# Reading a nanobody's interface with FliS

The nanobody in this tutorial covers a largely helical surface of FliS, a flagellar secretion chaperone from Bacillota. Tyrosines and leucines lie there among polar and charged side chains.

Target sequence: MNAFTTADVYKNQQVLTAPPEQLTLMLYNGAIRFINECIHAINEGKVEKAHNANIRTQQIISELMTTLDMQYDISKNLMALYDYIQYRLQMGNVKKDVAQMEEAKGLVTELRDTWLQAMKLARKERGADASDQAYARQRHG

Starting nanobody: QLQLVESGGGLVQAGGSMRLSCAASRNIDSLVMGWHRQAPGKQRELVAKIVPTILIYADSVKGRFTISRDNTKNTVYLQMNSLKVEDTAVYYCAANDNEERQEYWGQGTQVTVSS

Predicted complex (target, then binder):
Amino acid sequence: MNAFTTADVYKNQQVLTAPPEQLTLMLYNGAIRFINECIHAINEGKVEKAHNANIRTQQIISELMTTLDMQYDISKNLMALYDYIQYRLQMGNVKKDVAQMEEAKGLVTELRDTWLQAMKLARKERGADASDQAYARQRHG
Amino acid sequence: QLQLVESGGGLVQAGGSMRLSCAASRNIDSLVMGWHRQAPGKQRELVAKIVPTILIYADSVKGRFTISRDNTKNTVYLQMNSLKVEDTAVYYCAANDNEERQEYWGQGTQVTVSS
Repeated sequence: MNAFTTADVYKNQQVLTAPPEQLTLMLYNGAIRFINECIHAINEGKVEKAHNANIRTQQIISELMTTLDMQYDISKNLMALYDYIQYRLQMGNVKKDVAQMEEAKGLVTELRDTWLQAMKLARKERGADASDQAYARQRHG
Repeated sequence: QLQLVESGGGLVQAGGSMRLSCAASRNIDSLVMGWHRQAPGKQRELVAKIVPTILIYADSVKGRFTISRDNTKNTVYLQMNSLKVEDTAVYYCAANDNEERQEYWGQGTQVTVSS
């Protein structure tokens, strides 16, 4: 079994097939924002606010999970990572545990940053494909 | 139901290398495995995680530490290179069985990096 980094996961073309790249980025950023709200609310003792922000975060992770094409082995690995993040969020919510929320935030942040790098590489490939599409439109107008 | 036993810790000079091992009492093929550390007076923090084959590292250890697993030996490793005094901590092995919502921790192994 070959180990690979999160960057390696996103460089694999099979993984880059599911959602529009900008939607995935928006979901990662939204999750990070709600995790931050949850942590802030916990530190202020605002339990209901912390719970609500945590639930919104979990909903975003669930959305990410539903966008995976499970016929690819790499998607199964990414599913396992999302499921782990979900577990951290759930336990962090039950215990109002900032350390577990920080771990979840760190994992989502790593995924977001790696996704940004993957988008840059995919744009290079689509540059060649876009040239072909522009040619086709121009040819038949 | 799963026991994790860390080994390989000890005293090392800054700039040196060390390899930690974590032996599991049963199969780890489908488990989320990872290393965490806790320095004196600090909260426990993630160092590295492998899920099941995706590698995740904390920013502070990227390029210096490598997590790996040998499923035939039910063992996870943490290769630590270019060690710094701030890497001094108790290092814990962790396993997560997502299906059963069960988390397992080892007893920890002390790593001390001297200047």

Every structure and binding effect here is computed rather than measured. Numbering is sequential along each chain and follows no antibody scheme. Each mutant is made from and compared with the baseline, the best design so far.

## 1. Positions 53, 54 and 98

What happens when Thr53→Asp and Ile54→Leu in the nanobody's CDR2 loop join Asn98→Phe in CDR3? The mutant ranks worse, so the starting design remains the baseline.

Originally, Thr53 hydrogen-bonds to target Asn77, Ile54 rests against that residue and Leu78, and Asn98 hydrogen-bonds to target Asp83. The mutant cannot be placed reliably on FliS, and no single substitution can take the blame.

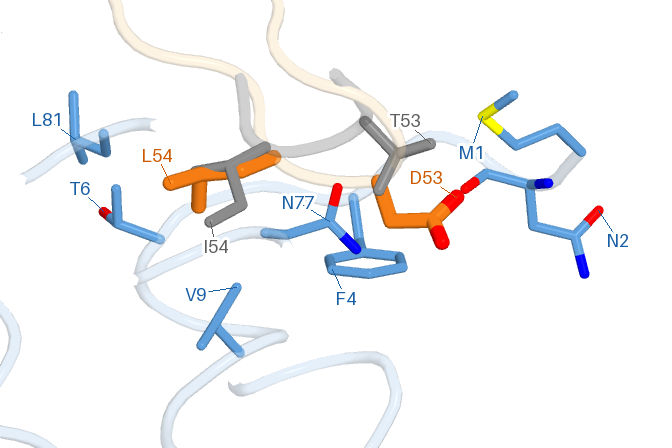
Thr53→Asp and Ile54→Leu are overlaid on the baseline pose, with old side chains gray, new ones orange and target residues, including Phe4 and Asn77, blue. In every panel, a dashed line is a polar contact in that particular model; the text follows the consensus of the predictions, so the two can differ.

## 2. Position 103

Does shortening an acidic CDR3 side chain, Glu103→Asp, matter? It ranks far better and becomes the baseline.

Asp103 keeps the glutamate's salt bridge to target Arg88 and adds packing against target Tyr87. Elsewhere, binder His36 and Leu46 meet the target's own Glu103, and binder Ile54 reaches target Leu81. The shorter side chain may draw the surfaces together while preserving the charge pair.

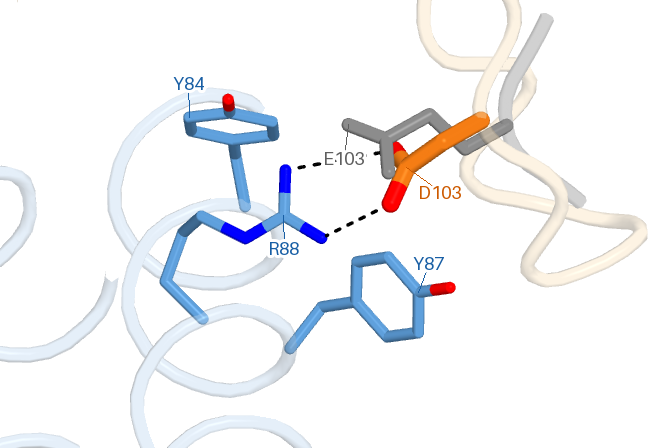
Binder Glu103→Asp appears beside target Tyr84, Tyr87 and Arg88.

## 3. Positions 54, 57 and 96

How do Ile54→Asn and Tyr57→His in CDR2 fare with Asn96→Ile in CDR3? Together they are predicted to destabilize the complex greatly.

In the baseline, Ile54 contacts target Asn77, Leu78 and Leu81, Tyr57 grazes target Glu110, and Asn96 lies against target Tyr84 and Tyr87. Putting a polar amide beside the leucines may be costly, but with three substitutions and no dependable model, the cause stays open.

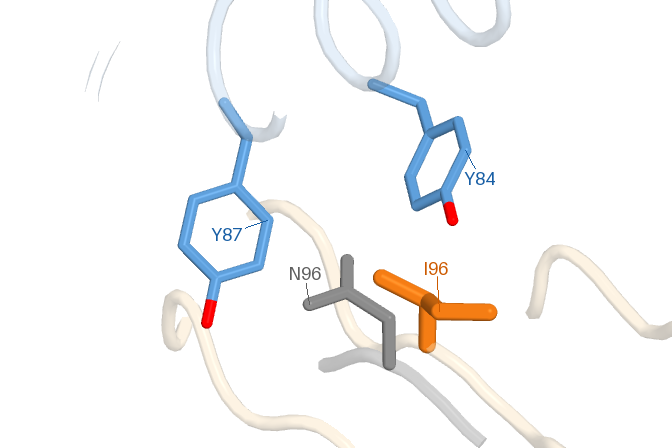
Asn96→Ile is shown with target Tyr84 and Tyr87.

## 4. Positions 51, 53 and 101

What about Val51→Gln and Thr53→Gln in CDR2, plus Arg101→Tyr in CDR3? This combination ranks far worse.

Val51 offers a nonpolar surface to target Ala80 and Leu81, Thr53 hydrogen-bonds to target Asn77, and Arg101 forms a salt bridge with target Asp83. Tyrosine cannot supply that charge, which may contribute, though the mutant's own contacts are uncertain.

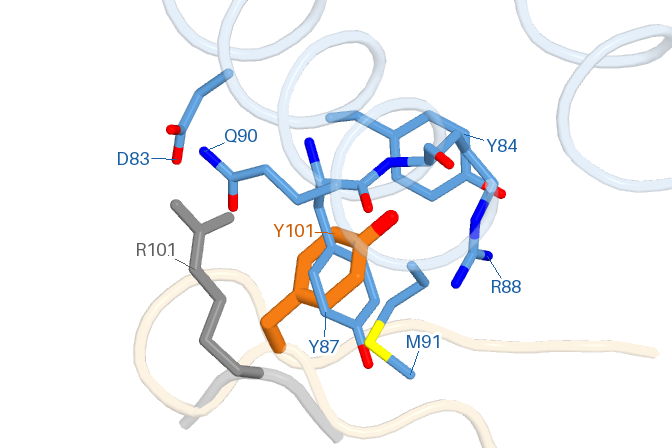
Arg101→Tyr is overlaid on the baseline pose near target Asp83, Tyr87 and Gln90.

## 5. Position 98

How does Asn98→Trp behave alone? It is predicted to be strongly destabilizing.

Asn98 sits against target Asp83 and hydrogen-bonds to it. No trustworthy arrangement emerges for the mutant, but a bulky, rigid ring is plausibly a poor replacement for a small amide beside an acid.

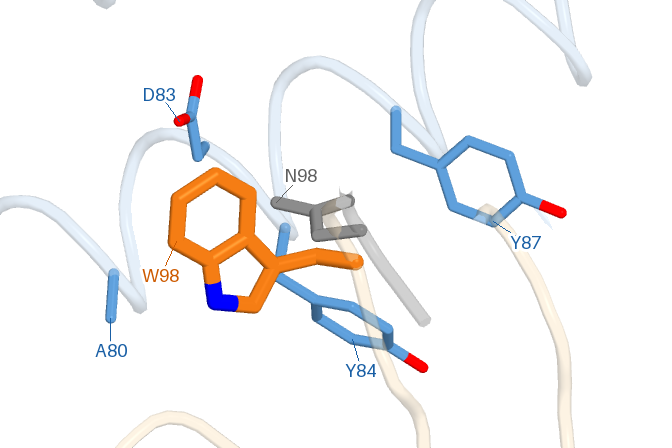
Asn98→Trp is drawn among target Ala80, Asp83, Tyr84 and Tyr87.

## 6. Position 103

What follows from Asp103→Tyr in the binder? The design ranks far worse.

Aspartate both touches target Tyr87 and pairs with target Arg88. The tyrosine's placement is unresolved, but it lacks a negative charge, so losing the salt bridge is a likely cost.

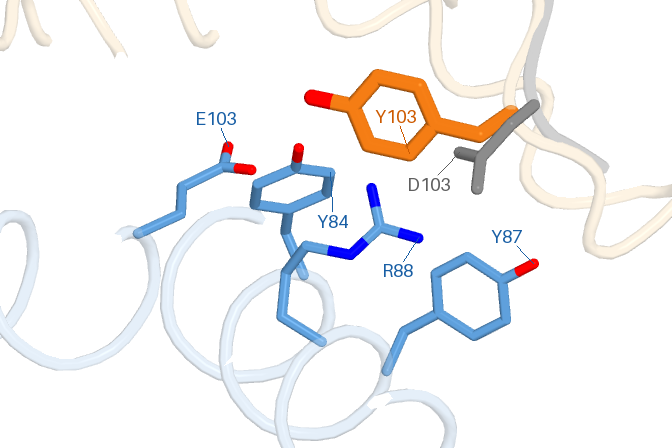
Binder Asp103→Tyr is overlaid on the baseline pose beside target Tyr84, Tyr87 and Arg88.

## 7. Position 56

How does CDR2 respond to Ile56→Pro? The prediction is a much less stable complex.

Ile56 leans on target Leu107 and Glu110. Proline has less reach and restricts the backbone, so it may disturb packing or local shape, although the modelled complex is too uncertain to tell.

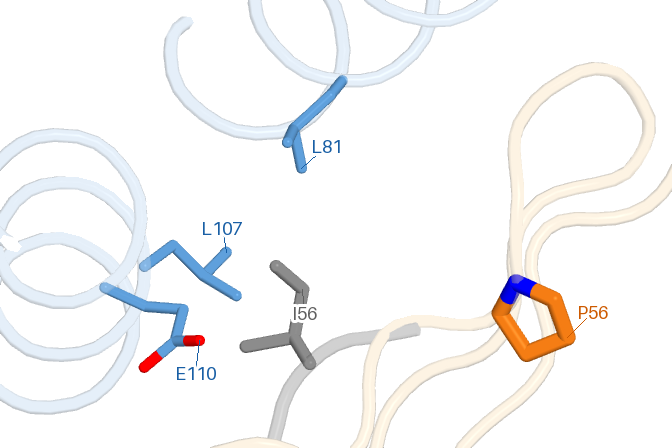
Ile56→Pro is overlaid on the baseline pose with target Leu81, Leu107 and Glu110.

## 8. Positions 53, 96 and 103

What do Thr53→Leu, Asn96→Trp and Asp103→Trp do together? They rank far worse.

These larger side chains replace a hydrogen-bond partner of target Asn77, a residue lying against target Tyr84 and Tyr87, and the acid paired with target Arg88. The new contacts cannot be read reliably. Removing the acid may be enough, as Asp103→Tyr suggests.

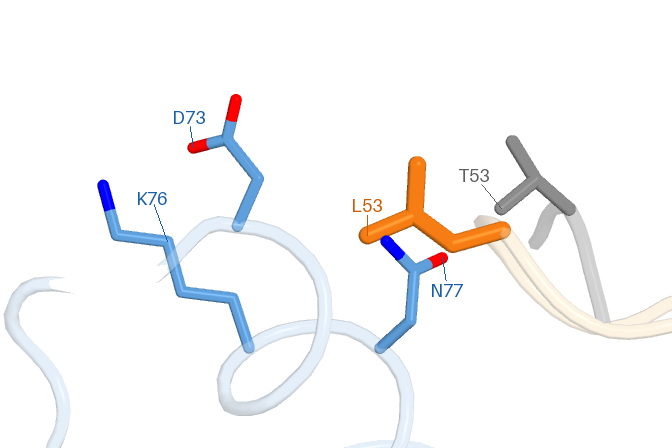
Thr53→Leu is overlaid on the baseline pose near target Asp73, Lys76 and Asn77.

## 9. Position 56

Does moving a side chain's branch point, Ile56→Leu, change anything? It is predicted to stabilize the complex, and Leu56 joins Asp103 in the baseline.

Leucine stays against target Leu107 while trading target Glu110 for Gly106. Binder Asn98 gains contact with target Tyr84 and a hydrogen bond to the backbone of target Asp83, though binder His36, Leu46 and Lys49 lose some packing. Since the two side chains are isomers, shape probably explains the gain.

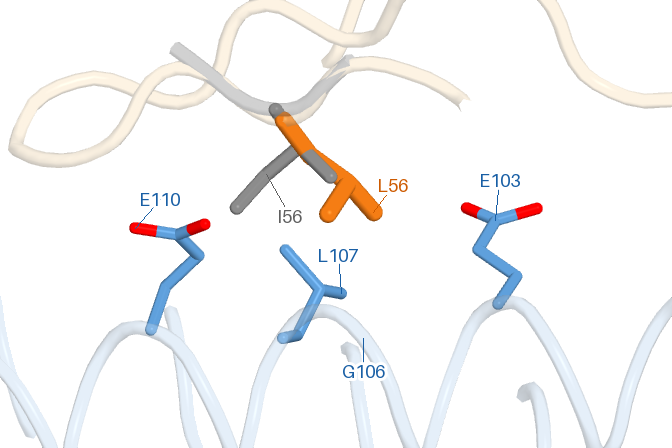
Ile56→Leu is shown near target Gly106, Leu107 and Glu110, with the old binder laid onto the new pose.

## 10. Position 102

Where does Gln102→Met in CDR3 rank? It ranks worse than the baseline.

Both side chains only brush target Tyr87, and binder Pro52 gains contact with target Asn77. These contacts do not explain the decline.

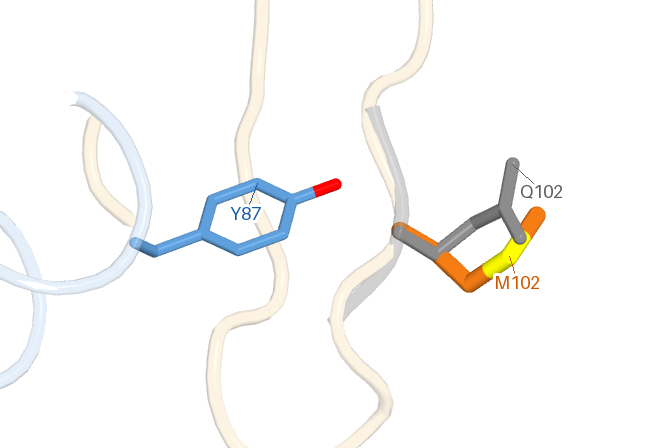
Gln102→Met appears next to target Tyr87.

## 11. Position 32

What does an extra carbon in CDR1, Val32→Leu, bring? The ranking is about the same, and Val32 stays.

Leucine keeps the contact with target Tyr84 and also reaches target Ala80. The nanobody shifts, gaining packing through Leu46, Lys49 and Pro52 while losing some through Thr53, Ile54 and Leu56. These changes appear to cancel.

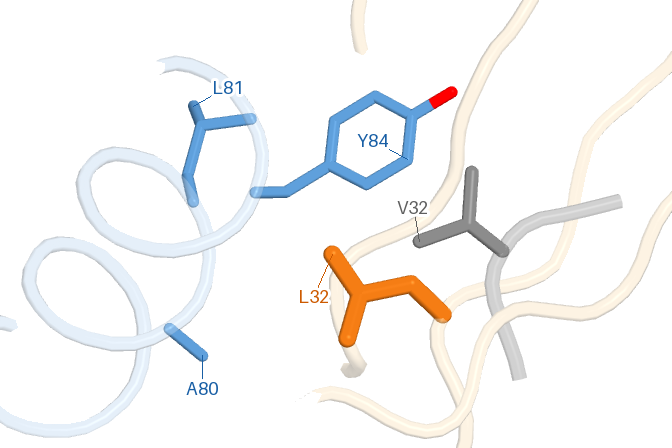
Val32→Leu is drawn with target Ala80, Leu81 and Tyr84.

## 12. Position 98

How does Asn98→Phe fare by itself? It is predicted to destabilize the complex sharply.

Asn98 hydrogen-bonds to both the side chain and backbone of target Asp83 and touches target Tyr84. Phenylalanine rests against target Ala80 and Asp83 but makes neither bond. Covering an acid without offering it a polar partner is the probable penalty.

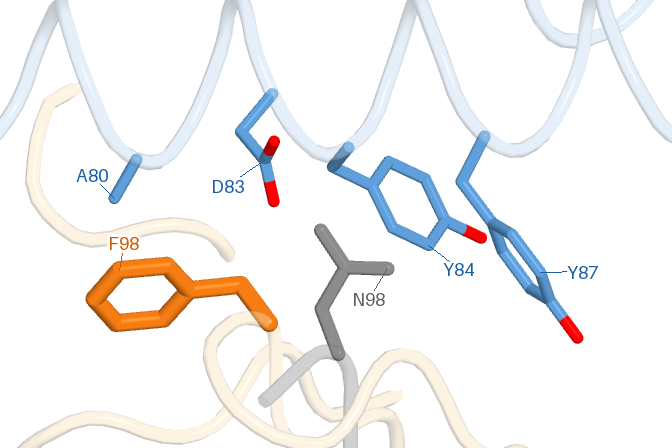
Asn98→Phe is shown among target Ala80, Asp83, Tyr84 and Tyr87.

## 13. Position 98

And what of Asn98→Gln? Predicted stability is essentially unchanged, so the baseline keeps asparagine.

Glutamine loses the backbone bond but still hydrogen-bonds to target Asp83, and it lies against target Tyr84 and Tyr87. As in the phenylalanine mutant, binder Arg101 trades its bond to the Asp83 backbone for one to target Gln90. That points to position 98's own polar contact as the important difference.

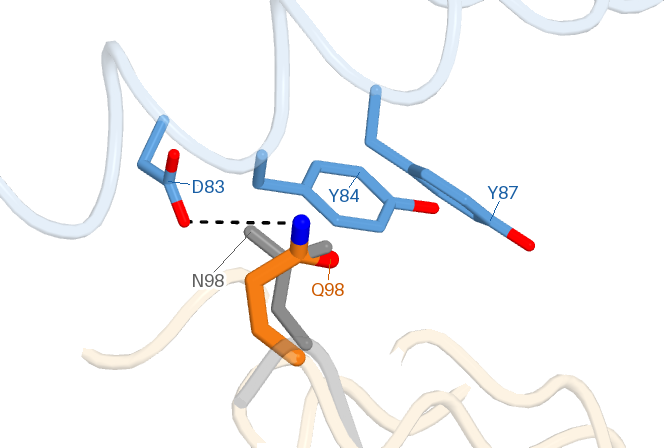
Asn98→Gln appears beside target Asp83, Tyr84 and Tyr87.

## 14. Position 101

What is the effect of Arg101→Ala? This mutant ranks far worse.

Arginine forms a salt bridge with target Asp83, hydrogen-bonds to that residue's backbone and lies along target Tyr87. Alanine scarcely reaches the tyrosine, so lost charge, lost packing or both could be responsible.

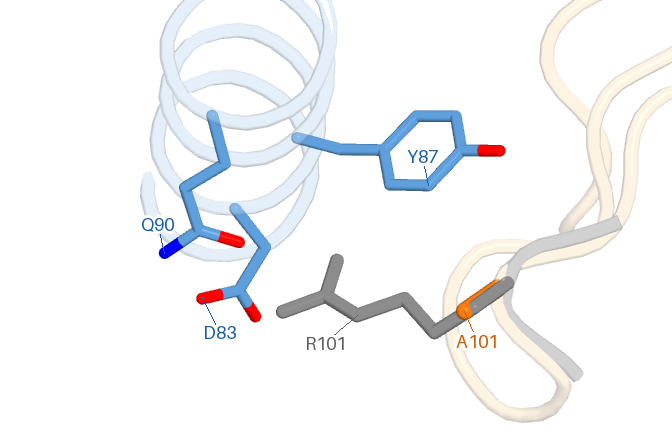
Arg101→Ala is drawn with target Asp83, Tyr87 and Gln90.

## 15. Position 101

How does Arg101→Leu compare with the baseline? It too ranks far worse.

Leucine preserves the packing on target Tyr87 and the backbone's hydrogen bond to it. The links to target Asp83 vanish, however, and binder Asn98 also loses contacts. Packing alone apparently cannot replace arginine's charged tip.

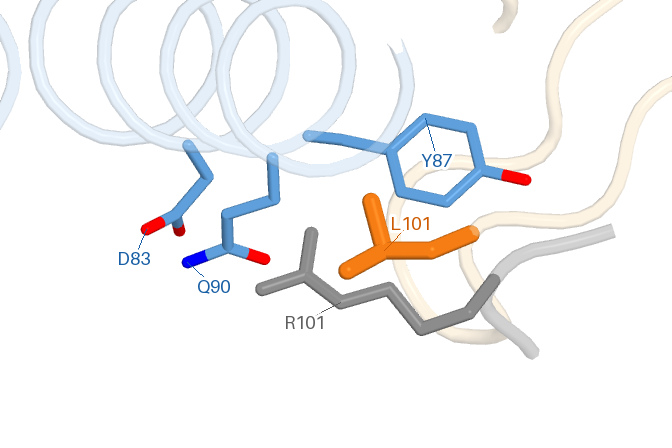
Arg101→Leu is shown beside target Asp83, Tyr87 and Gln90.

## 16. Positions 52, 96 and 98

What happens with Pro52→Val in CDR2 alongside Asn96→Tyr and Asn98→Arg in CDR3? The mutant ranks better and becomes the baseline.

Pro52 has no consistent partner, whereas Val52 meets target Asn77, Ala80 and Leu81. Tyr96 keeps asparagine's contact with target Tyr84, adds Tyr87 and hydrogen-bonds to Asp83. Arg98 replaces hydrogen bonds to that acid with a salt bridge, suggesting that a large residue can fit here if it is flexible and suitably charged. Each change is plausible, but none can be credited separately.

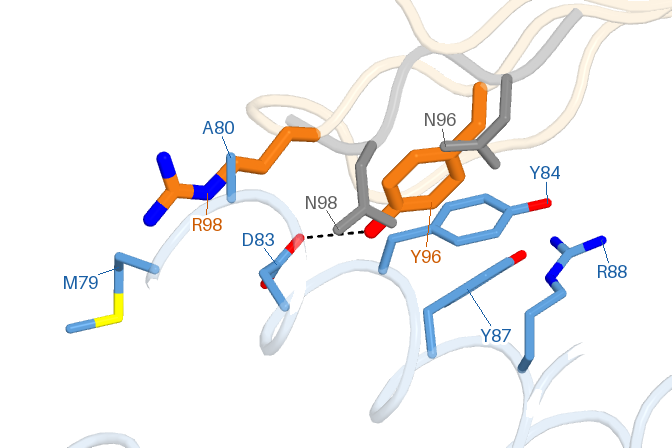
Asn96→Tyr and Asn98→Arg appear with target Asp83, Tyr84 and Tyr87.

## What FliS wants from a binder

The best design overall carries Pro52→Val, Ile56→Leu, Asn96→Tyr, Asn98→Arg and Glu103→Asp. It ranks far better than the start, and its interface is modelled with confidence.

Final nanobody: QLQLVESGGGLVQAGGSMRLSCAASRNIDSLVMGWHRQAPGKQRELVAKIVVTILLYADSVKGRFTISRDNTKNTVYLQMNSLKVEDTAVYYCAAYDREERQDYWGQGTQVTVSS

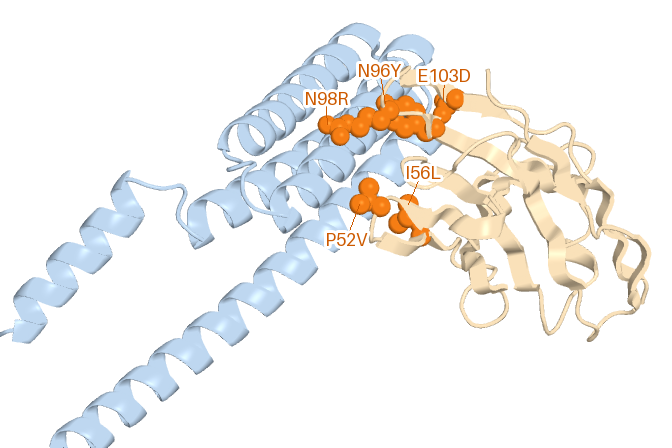
The whole final complex shows FliS in pale blue and the nanobody in pale orange, with side chains that differ from the start as orange spheres.

The predictions favor a CDR3 that complements the charges around target Tyr84 and Tyr87. Binder Asp103 pairs with target Arg88, and its short reach is much preferred to glutamate's. Target Asp83 is best served by Arg101 together with an amide or arginine at binder position 98. Arg98 and the neighboring Tyr96 are supported only in combination with Val52.

They also favor aliphatic side chains at binder positions 51, 52, 54 and 56, covering the patch around target Leu81 and Leu107, with leucine preferred at 56. Binder Val32 and Lys49 contact target Tyr84, and the lysine also pairs with target Glu103.

In the binder, the predictions argue against aromatic rings at 98 or 103, uncharged residues at 101, proline at 56 and methionine at 102. Added hydrophobic bulk is a poor trade here when it takes a polar partner away from one of the target's charges.